# Design review: a minibinder against PhnG

The starting design is a 91-residue minibinder, built largely of strands, modelled against the PhnG subunit of alpha-D-ribose 1-methylphosphonate 5-triphosphate synthase. All structures and outcomes here are computed, and none has been tested experimentally.

Target sequence: MHDLIQSRPAPHTERQHWIGVLARARRSELQPHEDALRDVEYQLIRAPEIGMTLVRGRMGGNGAPFNVGEMSVTRCVVRLADGRTGYSYLAGRDKVHAELAALADAHLQGTQQRHWLDQVITPLAQAQAERRALKEADTAATKVEFFTLVRGEN

Starting design: MAEVSVRLLPDGSVIVTVDLDDDEVEVEVSPDNFVQGPEDSDGYFLSVPVELDGDDDEIWTVWLDISPDGRSLRATAVSPDGDTLEVRRLR

The binder's third strand pairs with a target strand, with backbone hydrogen bonds from Glu24, Glu26 and Glu28 to target Arg58, Arg56 and Leu54. Its fourth strand lies across target Tyr87 and Tyr89, and later strands cover the target helix around Gln16 and Gly20. Acidic binder loops reach target Arg26, Arg131, Arg132 and Lys135.

Each candidate carries binder mutations made on the incumbent, the best design so far, and is compared with it.

1. Pro38Glu changes a loop residue that has no steady contact with the target. Predicted affinity is essentially unchanged, and the starting design remains the incumbent. The glutamate finds no lasting partner either.

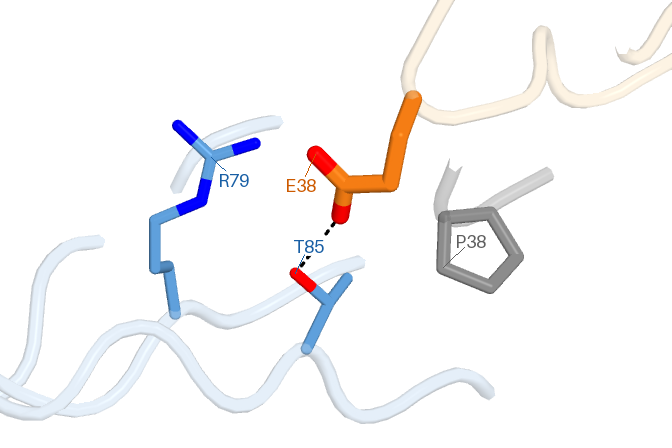
Pro38Glu with target Arg79 and Thr85, showing the old side chain in gray, the new one in orange and target residues in blue. Only one of the repeated predictions is pictured each time, with dashes for its possible hydrogen bonds; a bond that most other predictions lack is treated as absent in the text.

2. Phe45Pro replaces a fourth-strand ring that rests against target Tyr87. The candidate is predicted to bind far more weakly and is dropped. The proline meets target Ile19 instead, and although some contacts appear elsewhere, binder Gly82 loses its hydrogen bond to target His17. Losing the aromatic packing is the likely cost, and proline's poor fit in strands may add to it.

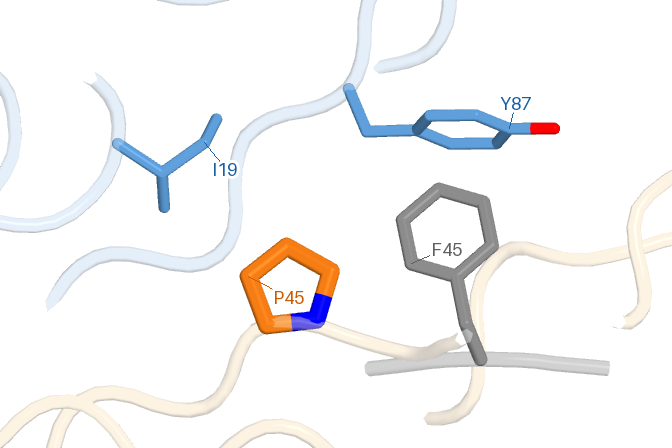
Phe45Pro with target Ile19 and Tyr87, the two designs superposed.

3. Glu24Trp/Phe45Lys/Asp57Trp alters separate parts of the interface. Glu24 pairs with the backbone of target Arg58, Phe45 lies against target Tyr87, and loop residue Asp57 forms salt bridges with target Arg26 and Arg131. Predicted affinity decreases sharply, so the incumbent stays. The candidate cannot be placed reliably on the target, leaving its contacts unknown. Lost aromatic packing and lost charge pairing are both plausible causes, but no single mutation can be blamed.

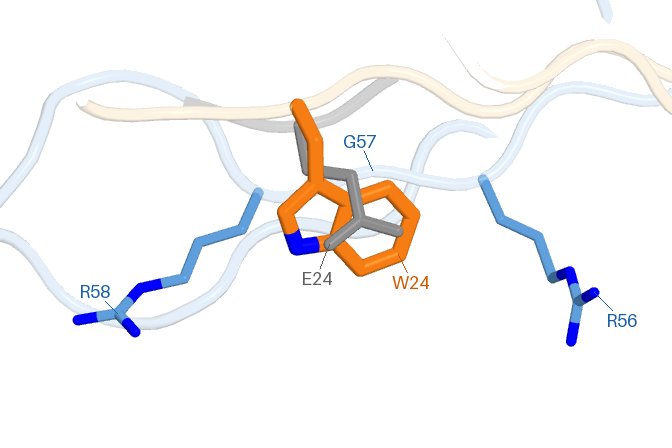
Glu24Trp with target Arg56, Gly57 and Arg58, overlaid on the incumbent's pose.

4. Asp53Glu lengthens a loop residue that only grazes target Met59. The candidate is predicted to bind about as tightly as the incumbent and is not kept. The glutamate has no steady contact, suggesting that the original one contributes little.

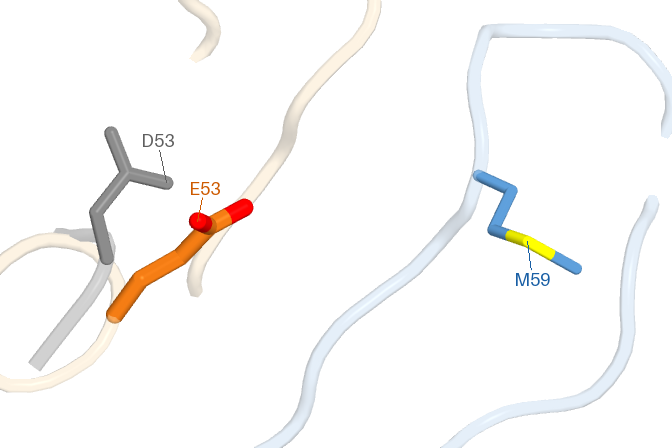
Asp53Glu with target Met59.

5. Asn33Gln/Asp53Lys/Glu58Met changes loop residues. Asn33 hydrogen-bonds to target Arg75 and leans on target Tyr89, Asp53 brushes target Met59, and Glu58 forms a salt bridge with target Arg132. Predicted affinity holds level, and the incumbent stands. Gln33 hydrogen-bonds to target Tyr89 and the backbone of target Met52, and holds Arg75 through its own backbone. Lys53 stays marginal, while Met58 gives up the salt bridge. Gains and losses may cancel, or each may be small.

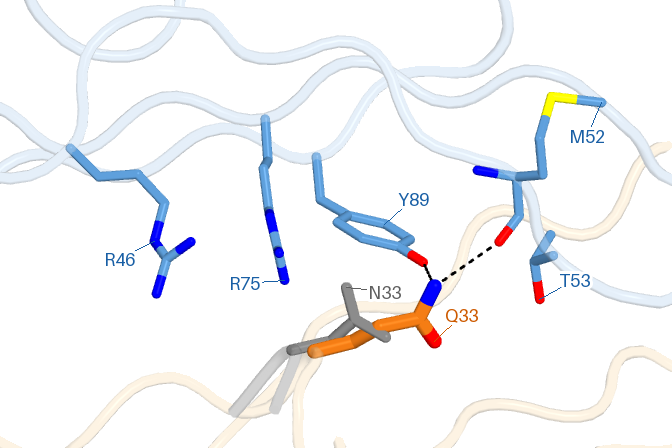
Asn33Gln with target Met52, Arg75 and Tyr89.

6. Val35Glu puts an acid in place of a loop valine that sits against target Tyr87. Predicted affinity increases, and this candidate becomes the incumbent. Glu35 keeps the Tyr87 contact, adds packing against target Arg46 and Val77, and forms salt bridges with target Arg46 and Arg75. Elsewhere, some contacts form and others lapse, including those of binder Pro49 with target Leu90 and Ala91. The gain probably comes from a carboxylate reaching arginines whose charge valine cannot complement.

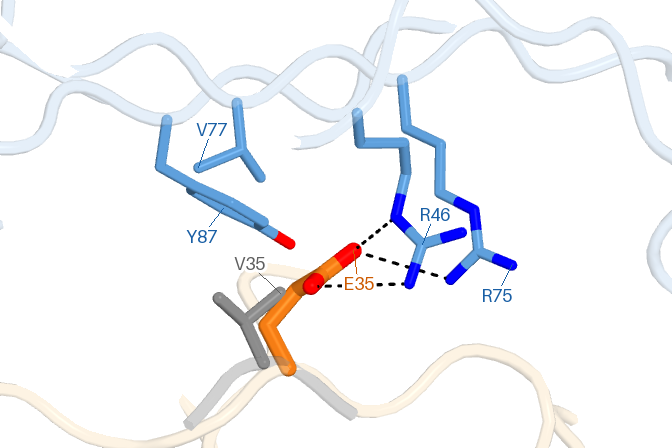
Val35Glu with target Arg46, Arg75, Val77 and Tyr87.

7. Asp56Glu extends a loop residue that, in the new incumbent, forms a salt bridge with target Arg26. There is no appreciable change in predicted affinity, and the mutation is left out. Glu56 only skims target Arg24 and Arg26, so that bridge appears dispensable.

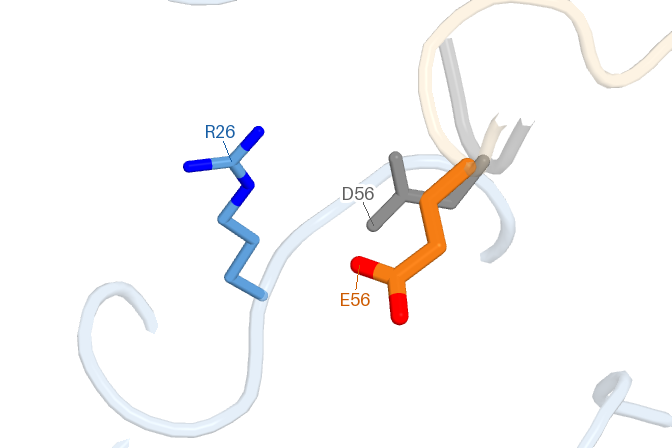
Asp56Glu with target Arg26.

8. Glu3Gly removes a first-strand side chain with no lasting target contact. Predicted binding stays about the same, as does the incumbent. Glycine is likewise unengaged, consistent with a position outside the interface.

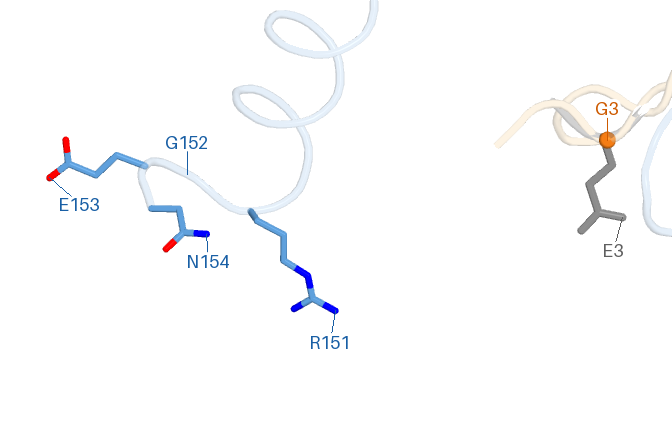
Glu3Gly with target Arg151, Gly152, Glu153 and Asn154.

9. Phe45Lys, now on its own, exchanges the ring lying against target Tyr87 for a flexible, charged chain. Predicted affinity decreases greatly, and the candidate is discarded. Lys45 scarcely reaches target Arg15 and Tyr87, and the binder shifts. Binder Leu46 now meets Tyr87, while binder Asn33 loses a hydrogen bond to target Tyr89. Since lysine is acceptable in strands, the missing ring is the simplest explanation shared with proline. A positive charge near Arg15 may also be unfavorable.

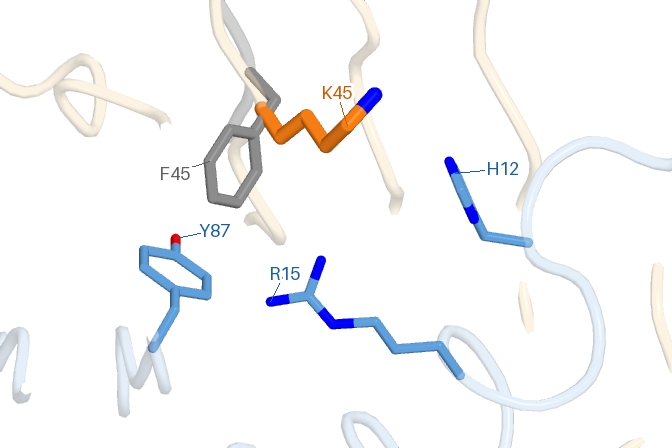
Phe45Lys with target His12, Arg15 and Tyr87.

10. Glu86Asn neutralizes a loop residue that has no steady partner on the target. The candidate matches the incumbent in predicted affinity and is set aside. Asparagine makes no lasting contact, so the charge here seems unimportant.

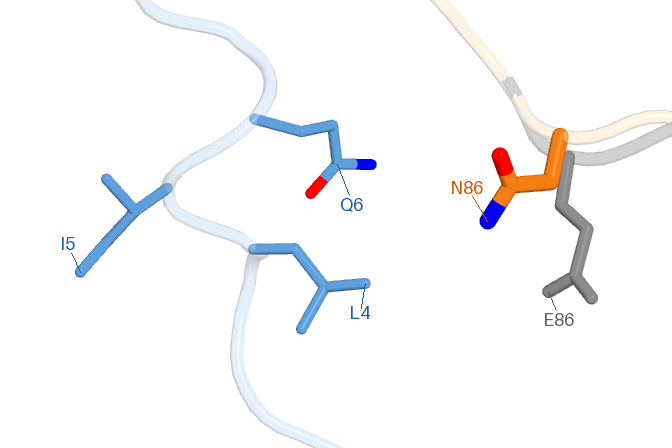
Glu86Asn with target Leu4, Ile5 and Gln6.

11. Asp23Glu/Pro38Glu/Leu46Val spans strands and a loop. Asp23, in the third strand, lies against target Met59, Pro38 now grazes target Arg15, and Leu46, in the fourth strand, rests on target Tyr89. The candidate is predicted to bind more tightly, and all three mutations pass into the new incumbent. Glu23 and Val46 keep their predecessors' partners, and Glu38 just brushes target Thr85. Binder Trp63 gains packing against target Tyr87, and the backbone hydrogen bond of binder Asp22 moves from target Gly61 to Gly60. Glutamate and valine generally suit strands better than aspartate and leucine, which may help, but the contacts do not clearly explain the gain. Pro38Glu alone is neutral on the starting design, and neither of the others is isolated.

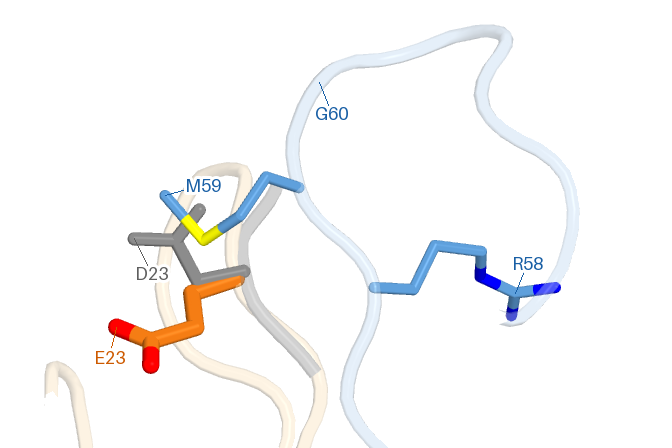
Asp23Glu with target Arg58, Met59 and Gly60.

12. Val78Tyr enlarges a sixth-strand residue that touches target Gln16. Predicted affinity hardly moves, and valine stays. The tyrosine hydrogen-bonds to Gln16 and lies against both it and target His17, while binder Thr76 loses its packing with Gln16. The ring may simply trade one contact for another.

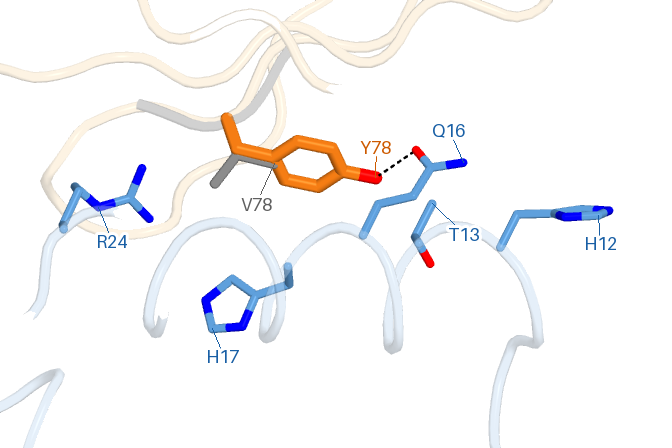
Val78Tyr with target residues including Gln16 and His17.

13. Leu20Ala/Asp22Gly/Trp60Tyr combines strand positions that lack steady target contacts, Leu20 and Trp60, with loop residue Asp22, which touches target Gly60 and bonds to its backbone. The candidate is predicted to bind about equally well and is not adopted. Gly22 keeps the backbone hydrogen bond, which needs no side chain, and Ala20 and Tyr60 remain unengaged.

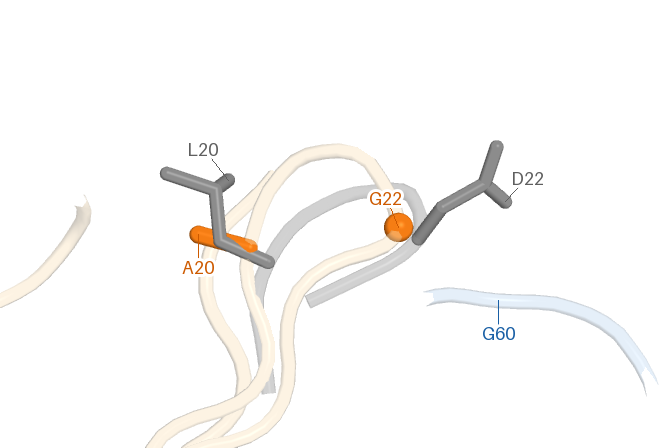
Asp22Gly and Leu20Ala with target Gly60.

14. Glu51Leu places a hydrophobic side chain at a fourth-strand position with no stable target contact. Predicted affinity remains much the same, leaving the incumbent in place. Leu51 does reach target Ala91, but that patch is probably too small to matter.

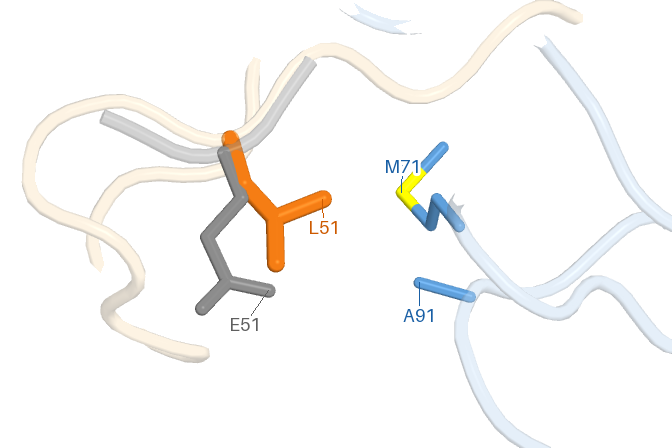
Glu51Leu with target Met71 and Ala91.

15. Glu28Asp/Phe45Met/Asp55Leu changes the backbone partner of target Leu54, the ring against target Tyr87, and a loop acid paired with target Lys135. A large decrease in predicted affinity follows, and the candidate is rejected. Asp28 keeps the strand pairing and adds a backbone hydrogen bond to target Thr53. Met45 meets target Ile19 in place of Tyr87, and Leu55 touches Lys135 without a salt bridge. The binder shifts, and its Trp63, Ser79 and Pro80 lose contacts with target Tyr87, Arg24 and Arg132, respectively. The result fits the other Phe45 replacements, although the accompanying mutations may contribute.

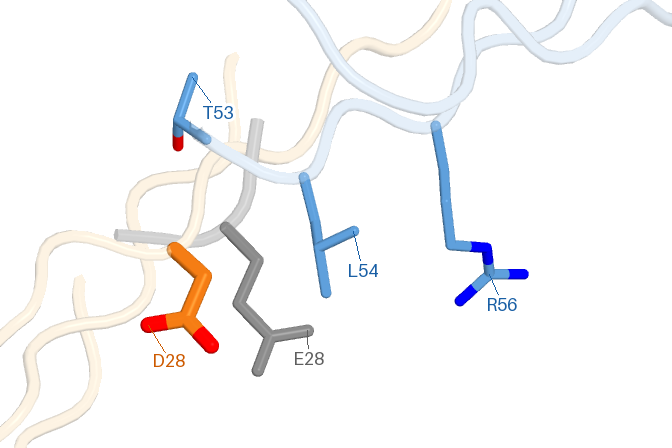
Glu28Asp with target Thr53, Leu54 and Arg56.

16. Glu26Asp shortens a third-strand residue whose backbone pairs with target Arg56. Predicted affinity is effectively unchanged, and the incumbent is retained. Asp26 preserves the pairing, which probably explains the tolerance.

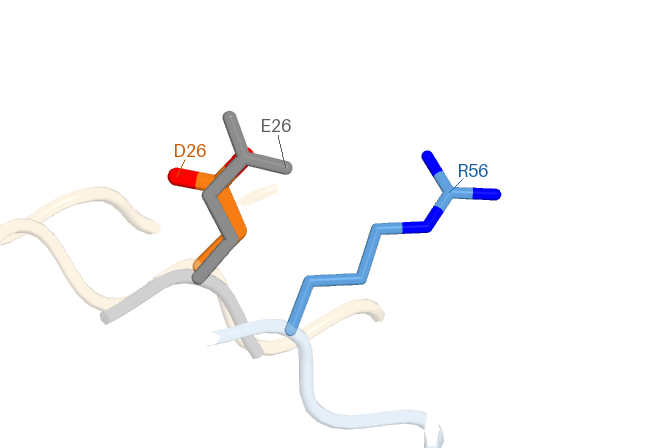
Glu26Asp with target Arg56.

The best design overall is candidate 11, which carries Asp23Glu/Val35Glu/Pro38Glu/Leu46Val. It is predicted to bind more tightly than the starting design, and its interface is modelled with confidence.

Final design: MAEVSVRLLPDGSVIVTVDLDDEEVEVEVSPDNFEQGEEDSDGYFVSVPVELDGDDDEIWTVWLDISPDGRSLRATAVSPDGDTLEVRRLR

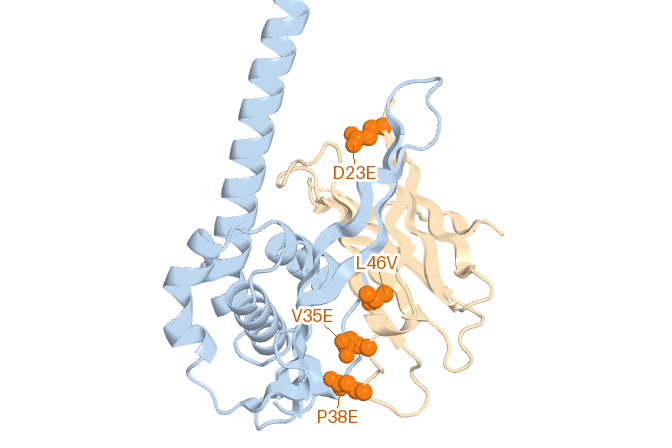
The final complex, with the target in pale blue, the binder in pale orange and side chains that differ from the start as orange spheres.

The predictions favor a binder that covers target Tyr87 and complements the arginines beside it. Keep phenylalanine at binder position 45, against Tyr87, and glutamate at position 35, where it reaches target Arg46 and Arg75. Binder Trp63 also meets Tyr87 in the final model, though it is never varied. Binder Glu23, Glu38 and Val46 are supported as a set, with the valine resting on target Tyr89.

Preserve the backbone pairing along binder positions 22 to 28, where glycine at 22 and aspartate at 26 appear tolerated. The acids at binder positions 55 and 57 suit the basic patch of target Arg26, Arg131 and Lys135, but their individual worth is untested. Extra contact at binder positions 51 and 78 brings no predicted gain, nor do isolated changes away from the interface. Above all, avoid giving up the ring at position 45: every candidate with proline, lysine or methionine there is predicted to bind far more weakly.